# Fitting a minibinder to a helix with hydrophobic and acidic surfaces

A surface that mixes hydrophobic side chains with carboxylates poses a chemical problem: covering the former releases water favorably, whereas stripping water from the latter costs energy. The target here, a Rhodobacterales protein annotated as "Protein required for attachment to host cells", offered such a surface. All structures and binding outcomes below were computed predictions, not laboratory measurements.

Target sequence: MIKMPKSLWIVVADGAKALFVQNVSDTIDPDLRVMRVDEIDIPNTAKLGTEQPGRRDGPAGAGRSAIEPTDWHRLAKEEFASTIAALLNKWAQAGGITDLVIVAPPQTLGELRAALSPKVTGVVRAEMAKDLTNHTLPDIAKLVMAEMADI

Starting minibinder, 73 residues: SNQEEDMRLLYLGRDATDRLKKAQDPDEKARIVREFESYRRQAQALPLPDNVRRMVELIFYLFAFDLQYVLEQ

The two are predicted to dock like this:
Amino acid sequence: MIKMPKSLWIVVADGAKALFVQNVSDTIDPDLRVMRVDEIDIPNTAKLGTEQPGRRDGPAGAGRSAIEPTDWHRLAKEEFASTIAALLNKWAQAGGITDLVIVAPPQTLGELRAALSPKVTGVVRAEMAKDLTNHTLPDIAKLVMAEMADI
Amino acid sequence: SNQEEDMRLLYLGRDATDRLKKAQDPDEKARIVREFESYRRQAQALPLPDNVRRMVELIFYLFAFDLQYVLEQ
């Protein structure tokens, strides 16, 4: 049985939502508290594809359409991940993070890795390639403890 | 078209935040911030459908978050 470190930060994110959670317990039983929630409302892609008539072709030929409607969603998700990294970089620089677990889908993990400072990456204890943003805190605690106990 | 212009302004906004991260000279930083603000104002002035306007506004809000973080360093 593994004890979750006191003050462990757990960031649970996907492309539109991030939970910044901290374990405040120094006992064998974790006590997770949500310290911050960031969430963006990404507009429906189908409505973004309903341009005024006669505006856009598909992306086939060079120069006919420089940008696909799906690029907007990708850009929003990429920049959201950048804001998560900026917060973590700021907190780590202030000495506020000693142990971190990141839980996010593979694309979001990749984007975070590209933007996180060495001070943050030096305190990452585990990464879980899962979207747990809609899970309860007890479920998150259980899954994170299982991950940290794994060899 | 307005859709081409909205995406052009979005990529210019992103480029501005990226350039700010690399800038060391305060005058250069100030110039980049003014360019960013100009792109954002131009995007706000575009006659866009509501869902497109909300998407563009969201992305510029996120760029502004990163820009503010860099300036606070």
């Amino acid at each position: 049985m593994i004890k979750m470190p006191k003050s462990l930060w757990i960031v649970v994110a996907d492309g539109a939502k991030a939970l910044f959670v901290q374990n405040v317990s120094d006992t064998i039983d974790p006590d997770l508290r949500v310290m911050r929630v960031d969430e963006i409302d990404i507009p429906n892609t189908a409505k973004l594809g309903t341009e005024q008539p006669g505006r856009r072709d598909g992306p086939a030929g060079a120069g006919r359409s420089a940008i696909e409607p799906t690029d907007w969603h990708r850009l929003a998700k990429e920049e959201f991940a950048s804001t998560i990294a900026a917060l973590l970089n700021k907190w780590a620089q202030a000495g506020g993070i000693t142990d971190l677990v990141i839980v996010a889908p593979p694309q979001t993990l990749g984007e975070l890795r590209a933007a996180l400072s060495p001070k943050v990456t030096g305190v990452v204890r585990a990464e879980m390639a899962k979207d747990l943003t809609n899970h309860t805190l007890p479920d998150i605690a259980k899954l994170v403890m299982a991950e940290m106990a794994d060899i | 078209s307005n859709q081409e212009e909205d995406m052009r302004l979005l990529y210019l906004g992103r480029d501005a935040t990226d350039r700010l991260k690399k800038a060391q000279d305060p005058d250069e930083k100030a110039r980049i911030v003014r360019e960013f603000e100009s792109y954002r104002r131009q995007a706000q002035a575009l006659p866009l459908p509501d869902n497109v306007r909300r998407m563009v506004e969201l992305i510029f809000y996120l760029f502004a978050f990163d820009l503010q973080y860099v300036l606070e360093q």

The site centered on a target helix running from Trp72 and Leu75, past the acidic Glu78 and Glu79, to Leu87 and Lys90. In the starting model, the binder laid its third helix along this stretch, while its first helix covered the Trp72 end and the target's nearby loop residue Ile67. Each mutant was made from, and compared with, the current lead, meaning the best design up to that point.

## The ends of the binder helices

Against the starting design, the Glu72Ile mutant roughly tied on predicted affinity. The binder's Glu72 had formed a salt bridge with target Lys90, whereas isoleucine found no lasting partner. Exposed salt bridges often contribute little because water solvates both charges well, which may have been the case here. The substitution was not kept.

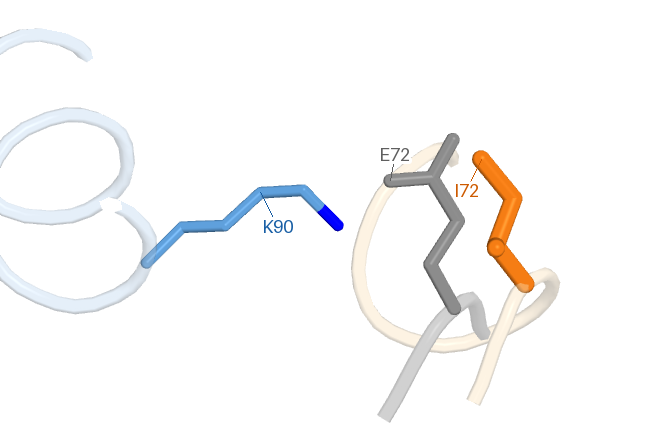
Glu72Ile beside target Lys90, with the old side chain in gray, the new one in orange and the target residue in blue. Here and below, any dashes link polar atoms that lie close in one sampled model; the discussion ignores those that don't recur across predictions.

Predicted binding with Ser1Ala held steady. The binder's first residue had only grazed target Arg56 as serine and made no consistent contact as alanine, so there was probably little to lose. The current lead was unchanged.

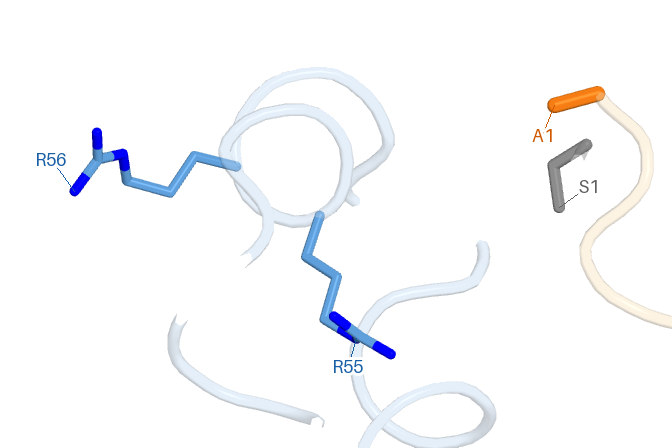
Ser1Ala, shown with target Arg55 and Arg56.

The prediction for Phe65Glu + Tyr69Ser was much worse binding. The binder's Phe65 had rested against target Thr83 and Leu87, and its Tyr69 against target Ala86 and Lys90. With both rings gone, the binder could not be placed reliably on the target. Lost packing was a plausible cause, but this mutant could not show how much each substitution mattered, and it was dropped.

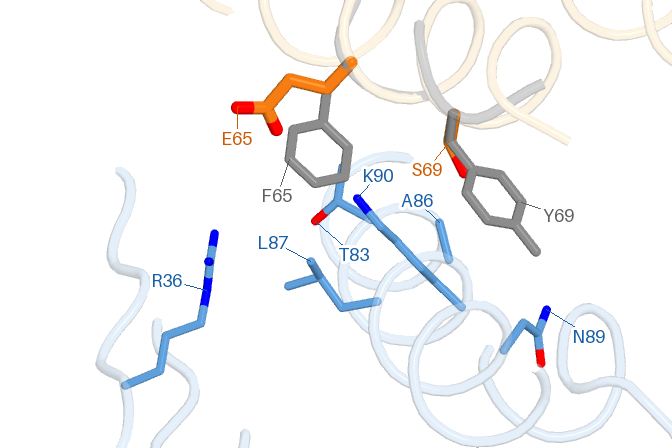
Phe65Glu + Tyr69Ser laid onto the earlier design's pose, with target residues including Thr83, Ala86, Leu87 and Lys90.

The Asn2Glu substitution seemed to do nothing to modelled binding. Neither side chain engaged the target consistently, and the contacts that shifted elsewhere brought no net benefit. The starting design remained the current lead.

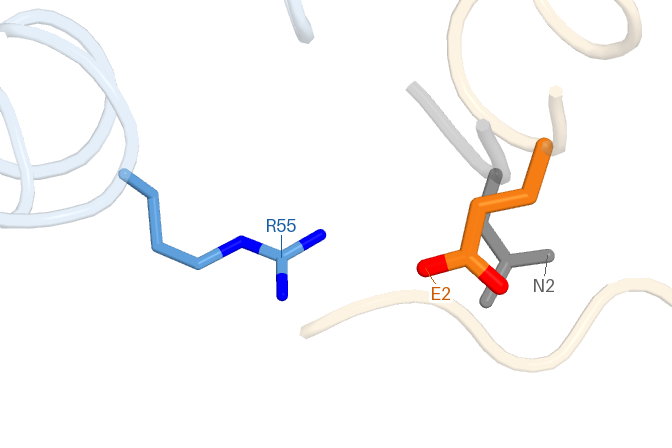
Asn2Glu, shown with target Arg55.

## Around target Trp72 and Glu79

Against the current lead, Asp6Ala won on predicted affinity by a wide margin and was carried forward. Both aspartate and alanine merely brushed target Trp72, so direct contact did not explain the gain. Nearby, however, the binder's Leu10 and Val56 came to lie against that tryptophan, although its Asn51 and Met55 let go of target Leu48. Removing a charge beside the indole ring may have let hydrophobic neighbors close around it. Alanine also favors a helix much more than aspartate does, and may have steadied the binder's first helix.

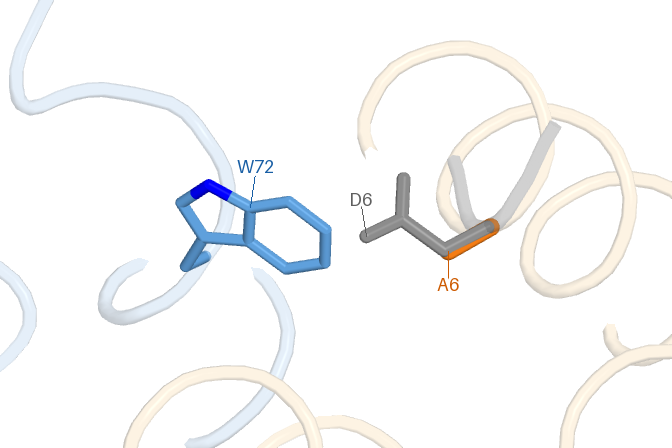
Asp6Ala beside target Trp72.

With Asp66Arg, computed binding stayed about level. The binder's Asp66 had hydrogen-bonded to target Ser82 while sitting near the like charge of target Glu79. Arginine formed a salt bridge with Glu79 and leaned against Ser82. Turning repulsion into attraction looked favorable, but the cost of desolvating and ordering a long side chain may have offset it. The mutant was set aside.

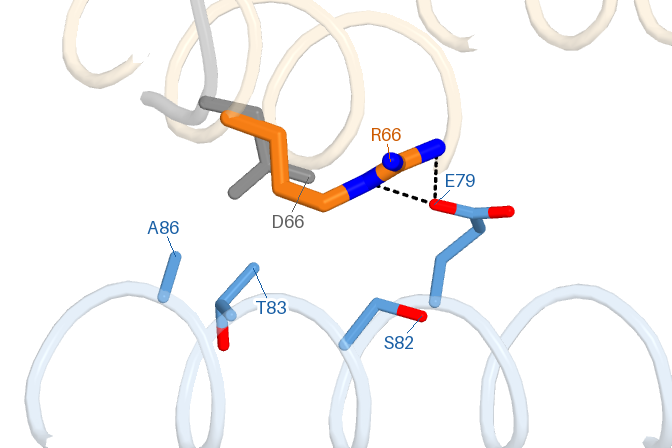
Asp66Arg with target Glu79, Ser82, Thr83 and Ala86.

For Glu4Ala, the forecast was likely no change in binding. The binder's Glu4 had no regular partner in the current lead, and alanine only skimmed target Ile67. The binder's Met7 also picked up contact with Ile67, to no evident advantage, and glutamate stayed.

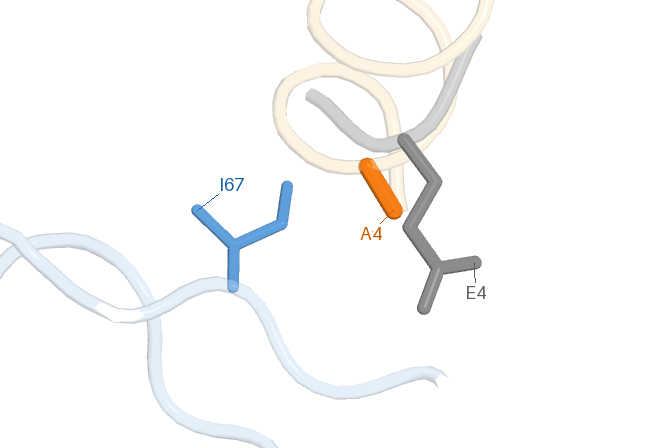
Glu4Ala beside target Ile67.

The Phe63Gln + Asp66Arg pair seemed to help predicted binding, and this mutant became the current lead. The binder's Phe63 had pressed a nonpolar ring against target Glu79; glutamine preserved the contact and added a hydrogen bond. The binder's Arg66 paired with the charge of Glu79, hydrogen-bonded to its backbone and lay along target Ser82, Thr83 and Ala86.

Because Asp66Arg alone had tied on the same background, the gain apparently needed Gln63, whether acting independently or together with the arginine. A reasonable inference was that a partly buried carboxylate fared better beside a hydrogen-bond donor than beside a phenyl ring.

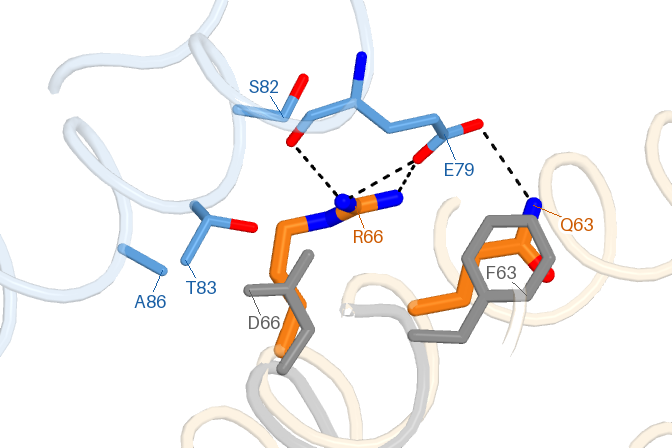
Phe63Gln + Asp66Arg with target Glu79, Ser82, Thr83 and Ala86.

Against this new lead, Ile59Arg lost heavily on predicted affinity and was discarded. The binder's Ile59 had nestled among target Leu75, Ala76 and Glu79 in the middle of the interface, and the arginine mutant yielded no trustworthy bound arrangement. Even with an acid close by, a space suited to a compact hydrocarbon probably could not accommodate a long, charged side chain.

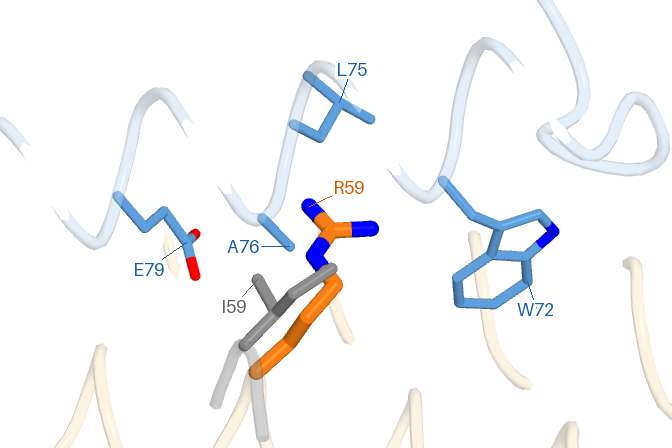
Ile59Arg with target Trp72, Leu75, Ala76 and Glu79.

Modelled binding with Gln63Lys worsened sharply, so glutamine was retained. Lysine exchanged the hydrogen bond to target Glu79 for a salt bridge, but the binder's Arg14 lost its own bridge to that residue, and its Leu10 came off target Leu75. With binder Arg14 and Arg66 already serving Glu79, another cation may simply have competed with them. A new salt bridge has to be weighed against whatever it displaces.

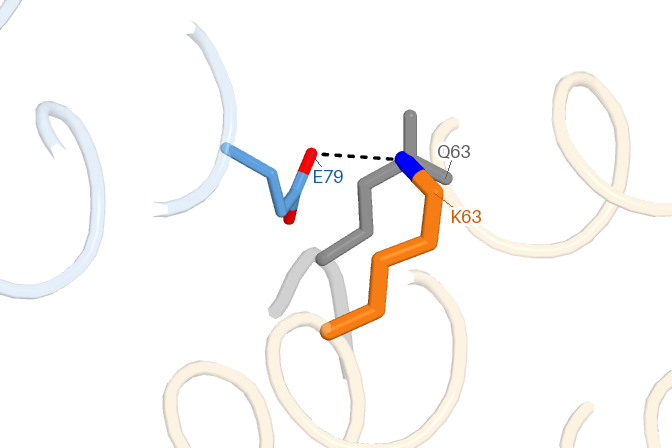
Gln63Lys beside target Glu79.

## The flanks near target Ile67 and Ile40

In short, Glu4Ile was predicted to leave binding about where it was. In the current lead, the binder's Glu4 now lay against target Ile67, and isoleucine did the same. A more hydrophobic side chain apparently offered little at this edge, and it was not adopted.

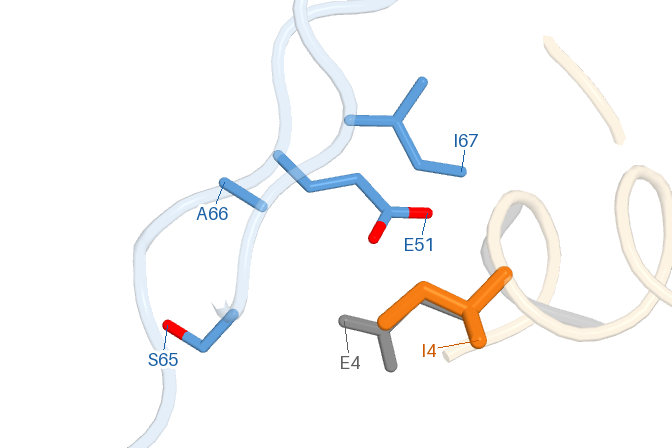
Glu4Ile with target Glu51, Ser65, Ala66 and Ile67.

The Arg14Ala + Leu58Tyr pair appeared to hurt computed binding badly and was rejected. The binder's Arg14 had formed salt bridges with target Glu78 and Glu79, whereas alanine scarcely reached Glu79. Tyrosine kept the contact that binder Leu58 had made with target Ile40, but the binder's Leu62 lost its hold on that residue. Lost charge pairing, crowding by the larger ring, or both could have been responsible, as neither substitution was tested alone.

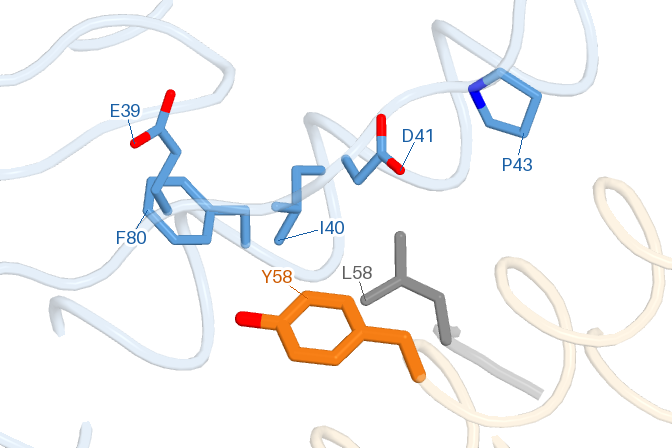
Leu58Tyr with target residues including Ile40, Pro43 and Phe80.

Against the current lead, Glu4Tyr + Gln73Asn came out about even on expected affinity and was not kept. Tyrosine rested on target Ile67 as glutamate had. At the binder's tail, Gln73 had lacked a stable partner, and asparagine made only glancing contact with target Lys90. Binder position 4 had now accepted small, branched and aromatic replacements, suggesting that little depended on it.

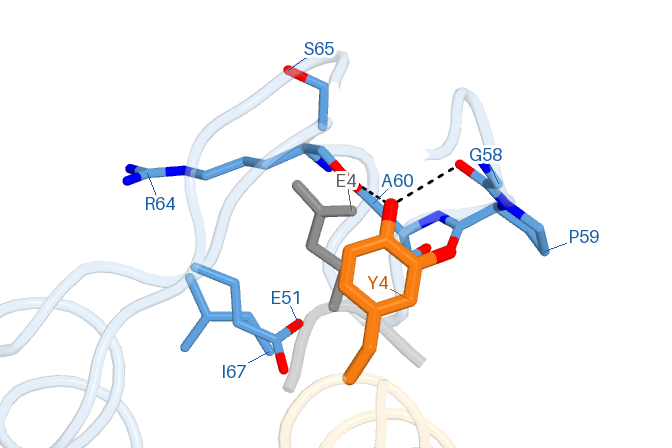
Glu4Tyr with target residues including Glu51, Arg64, Ser65 and Ile67.

## The two ends of the target helix

Predicted binding with Phe65Glu improved, making this mutant the current lead. The binder's Phe65 had been lying against target Thr83, which glutamate hardly reached. Elsewhere, binder Leu62 gained a backbone hydrogen bond to Thr83, binder Leu58 met target Ile42, and binder Met7 traded target Asp71 for Leu75. The glutamate's own contacts did not explain the gain; perhaps removing the ring let the helices settle more favorably.

The same substitution had fared very poorly alongside Tyr69Ser. That contrast cast suspicion on the loss of the tyrosine, although the rest of the binder had also changed in between.

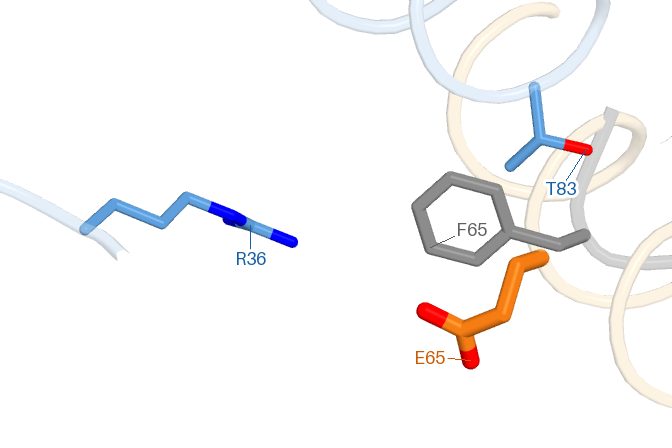
Phe65Glu with target Arg36 and Thr83.

The prediction for Tyr69Arg was likely worse binding, and tyrosine stayed. The binder's Tyr69 had hydrogen-bonded to target Arg36 while covering target Thr83, Ala86, Leu87 and Lys90. Arginine retained only the packing with Leu87 and brought a positive charge close to Arg36. The binder's Arg66 also lost hydrogen bonds to target Thr83 and the Glu79 backbone. Reduced packing and charge repulsion probably both contributed.

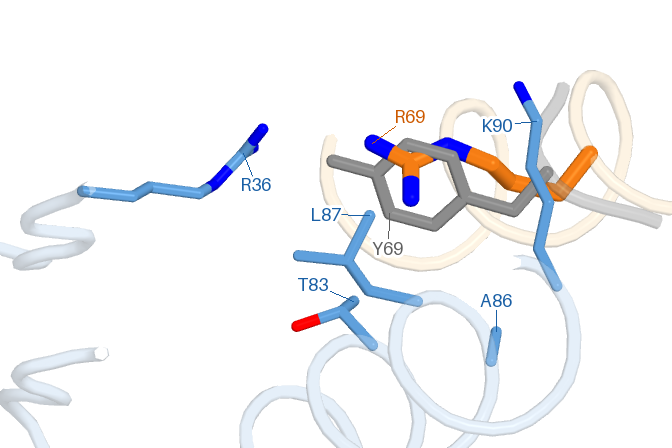
Tyr69Arg with target Arg36, Thr83, Ala86, Leu87 and Lys90.

The Met7Phe substitution seemed to make no real difference to predicted binding. Phenylalanine touched target Ile67, Trp72 and Leu75, as methionine had, and also reached target Asp71, while the binder's Asn51 slipped off target Leu48. Either hydrophobic side chain apparently covered this patch adequately, and methionine remained.

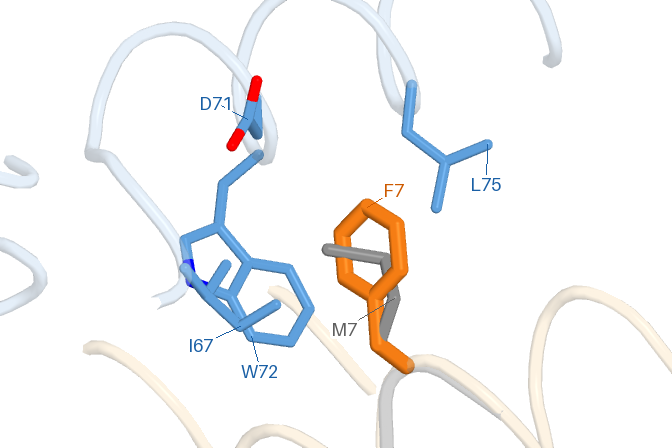
Met7Phe with target Ile67, Asp71, Trp72 and Leu75.

## The interface as a whole

The best design overall carried Asp6Ala + Phe63Gln + Phe65Glu + Asp66Arg. It was predicted to bind far better than the starting design, with a confidently modelled interface.

Final sequence: SNQEEAMRLLYLGRDATDRLKKAQDPDEKARIVREFESYRRQAQALPLPDNVRRMVELIFYLQAERLQYVLEQ

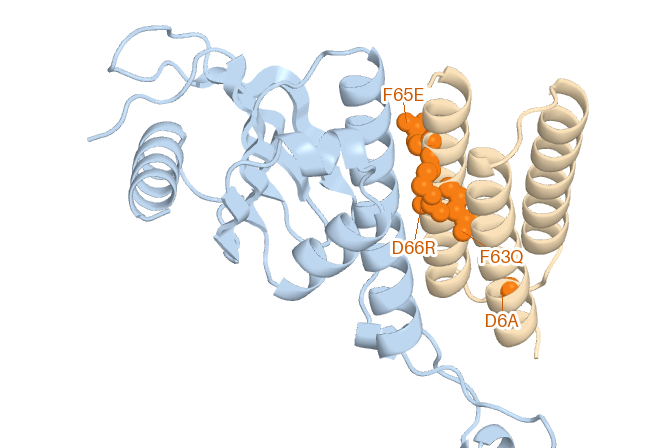
The whole final complex, with the target in pale blue, the binder in pale orange and the side chains that differ from the start as orange spheres.

The predictions favored a hydrophobic cover for target Trp72 and Leu75, supplied by binder Met7, Leu10, Val52, Met55, Val56 and Ile59, with a small, uncharged residue at binder position 6. Most of that cover was identified from contacts alone, as was the packing of binder Leu58 and Leu62 against target Ile40. Around target Glu78 and Glu79, the favored arrangement was a neutral hydrogen-bond donor at binder position 63, flanked by arginines at 14 and 66. Farther along the binder, the models preferred tyrosine at 69, where it could both pack and hydrogen-bond, and, with that tyrosine present, glutamate over phenylalanine at 65.

On the binder, the predictions argued against aspartate at 6, arginine at 59 or 69, lysine at 63, and the pairs Arg14Ala + Leu58Tyr and Phe65Glu + Tyr69Ser. They were largely indifferent to the substitutions tried at its peripheral positions 1, 2, 4, 72 and 73.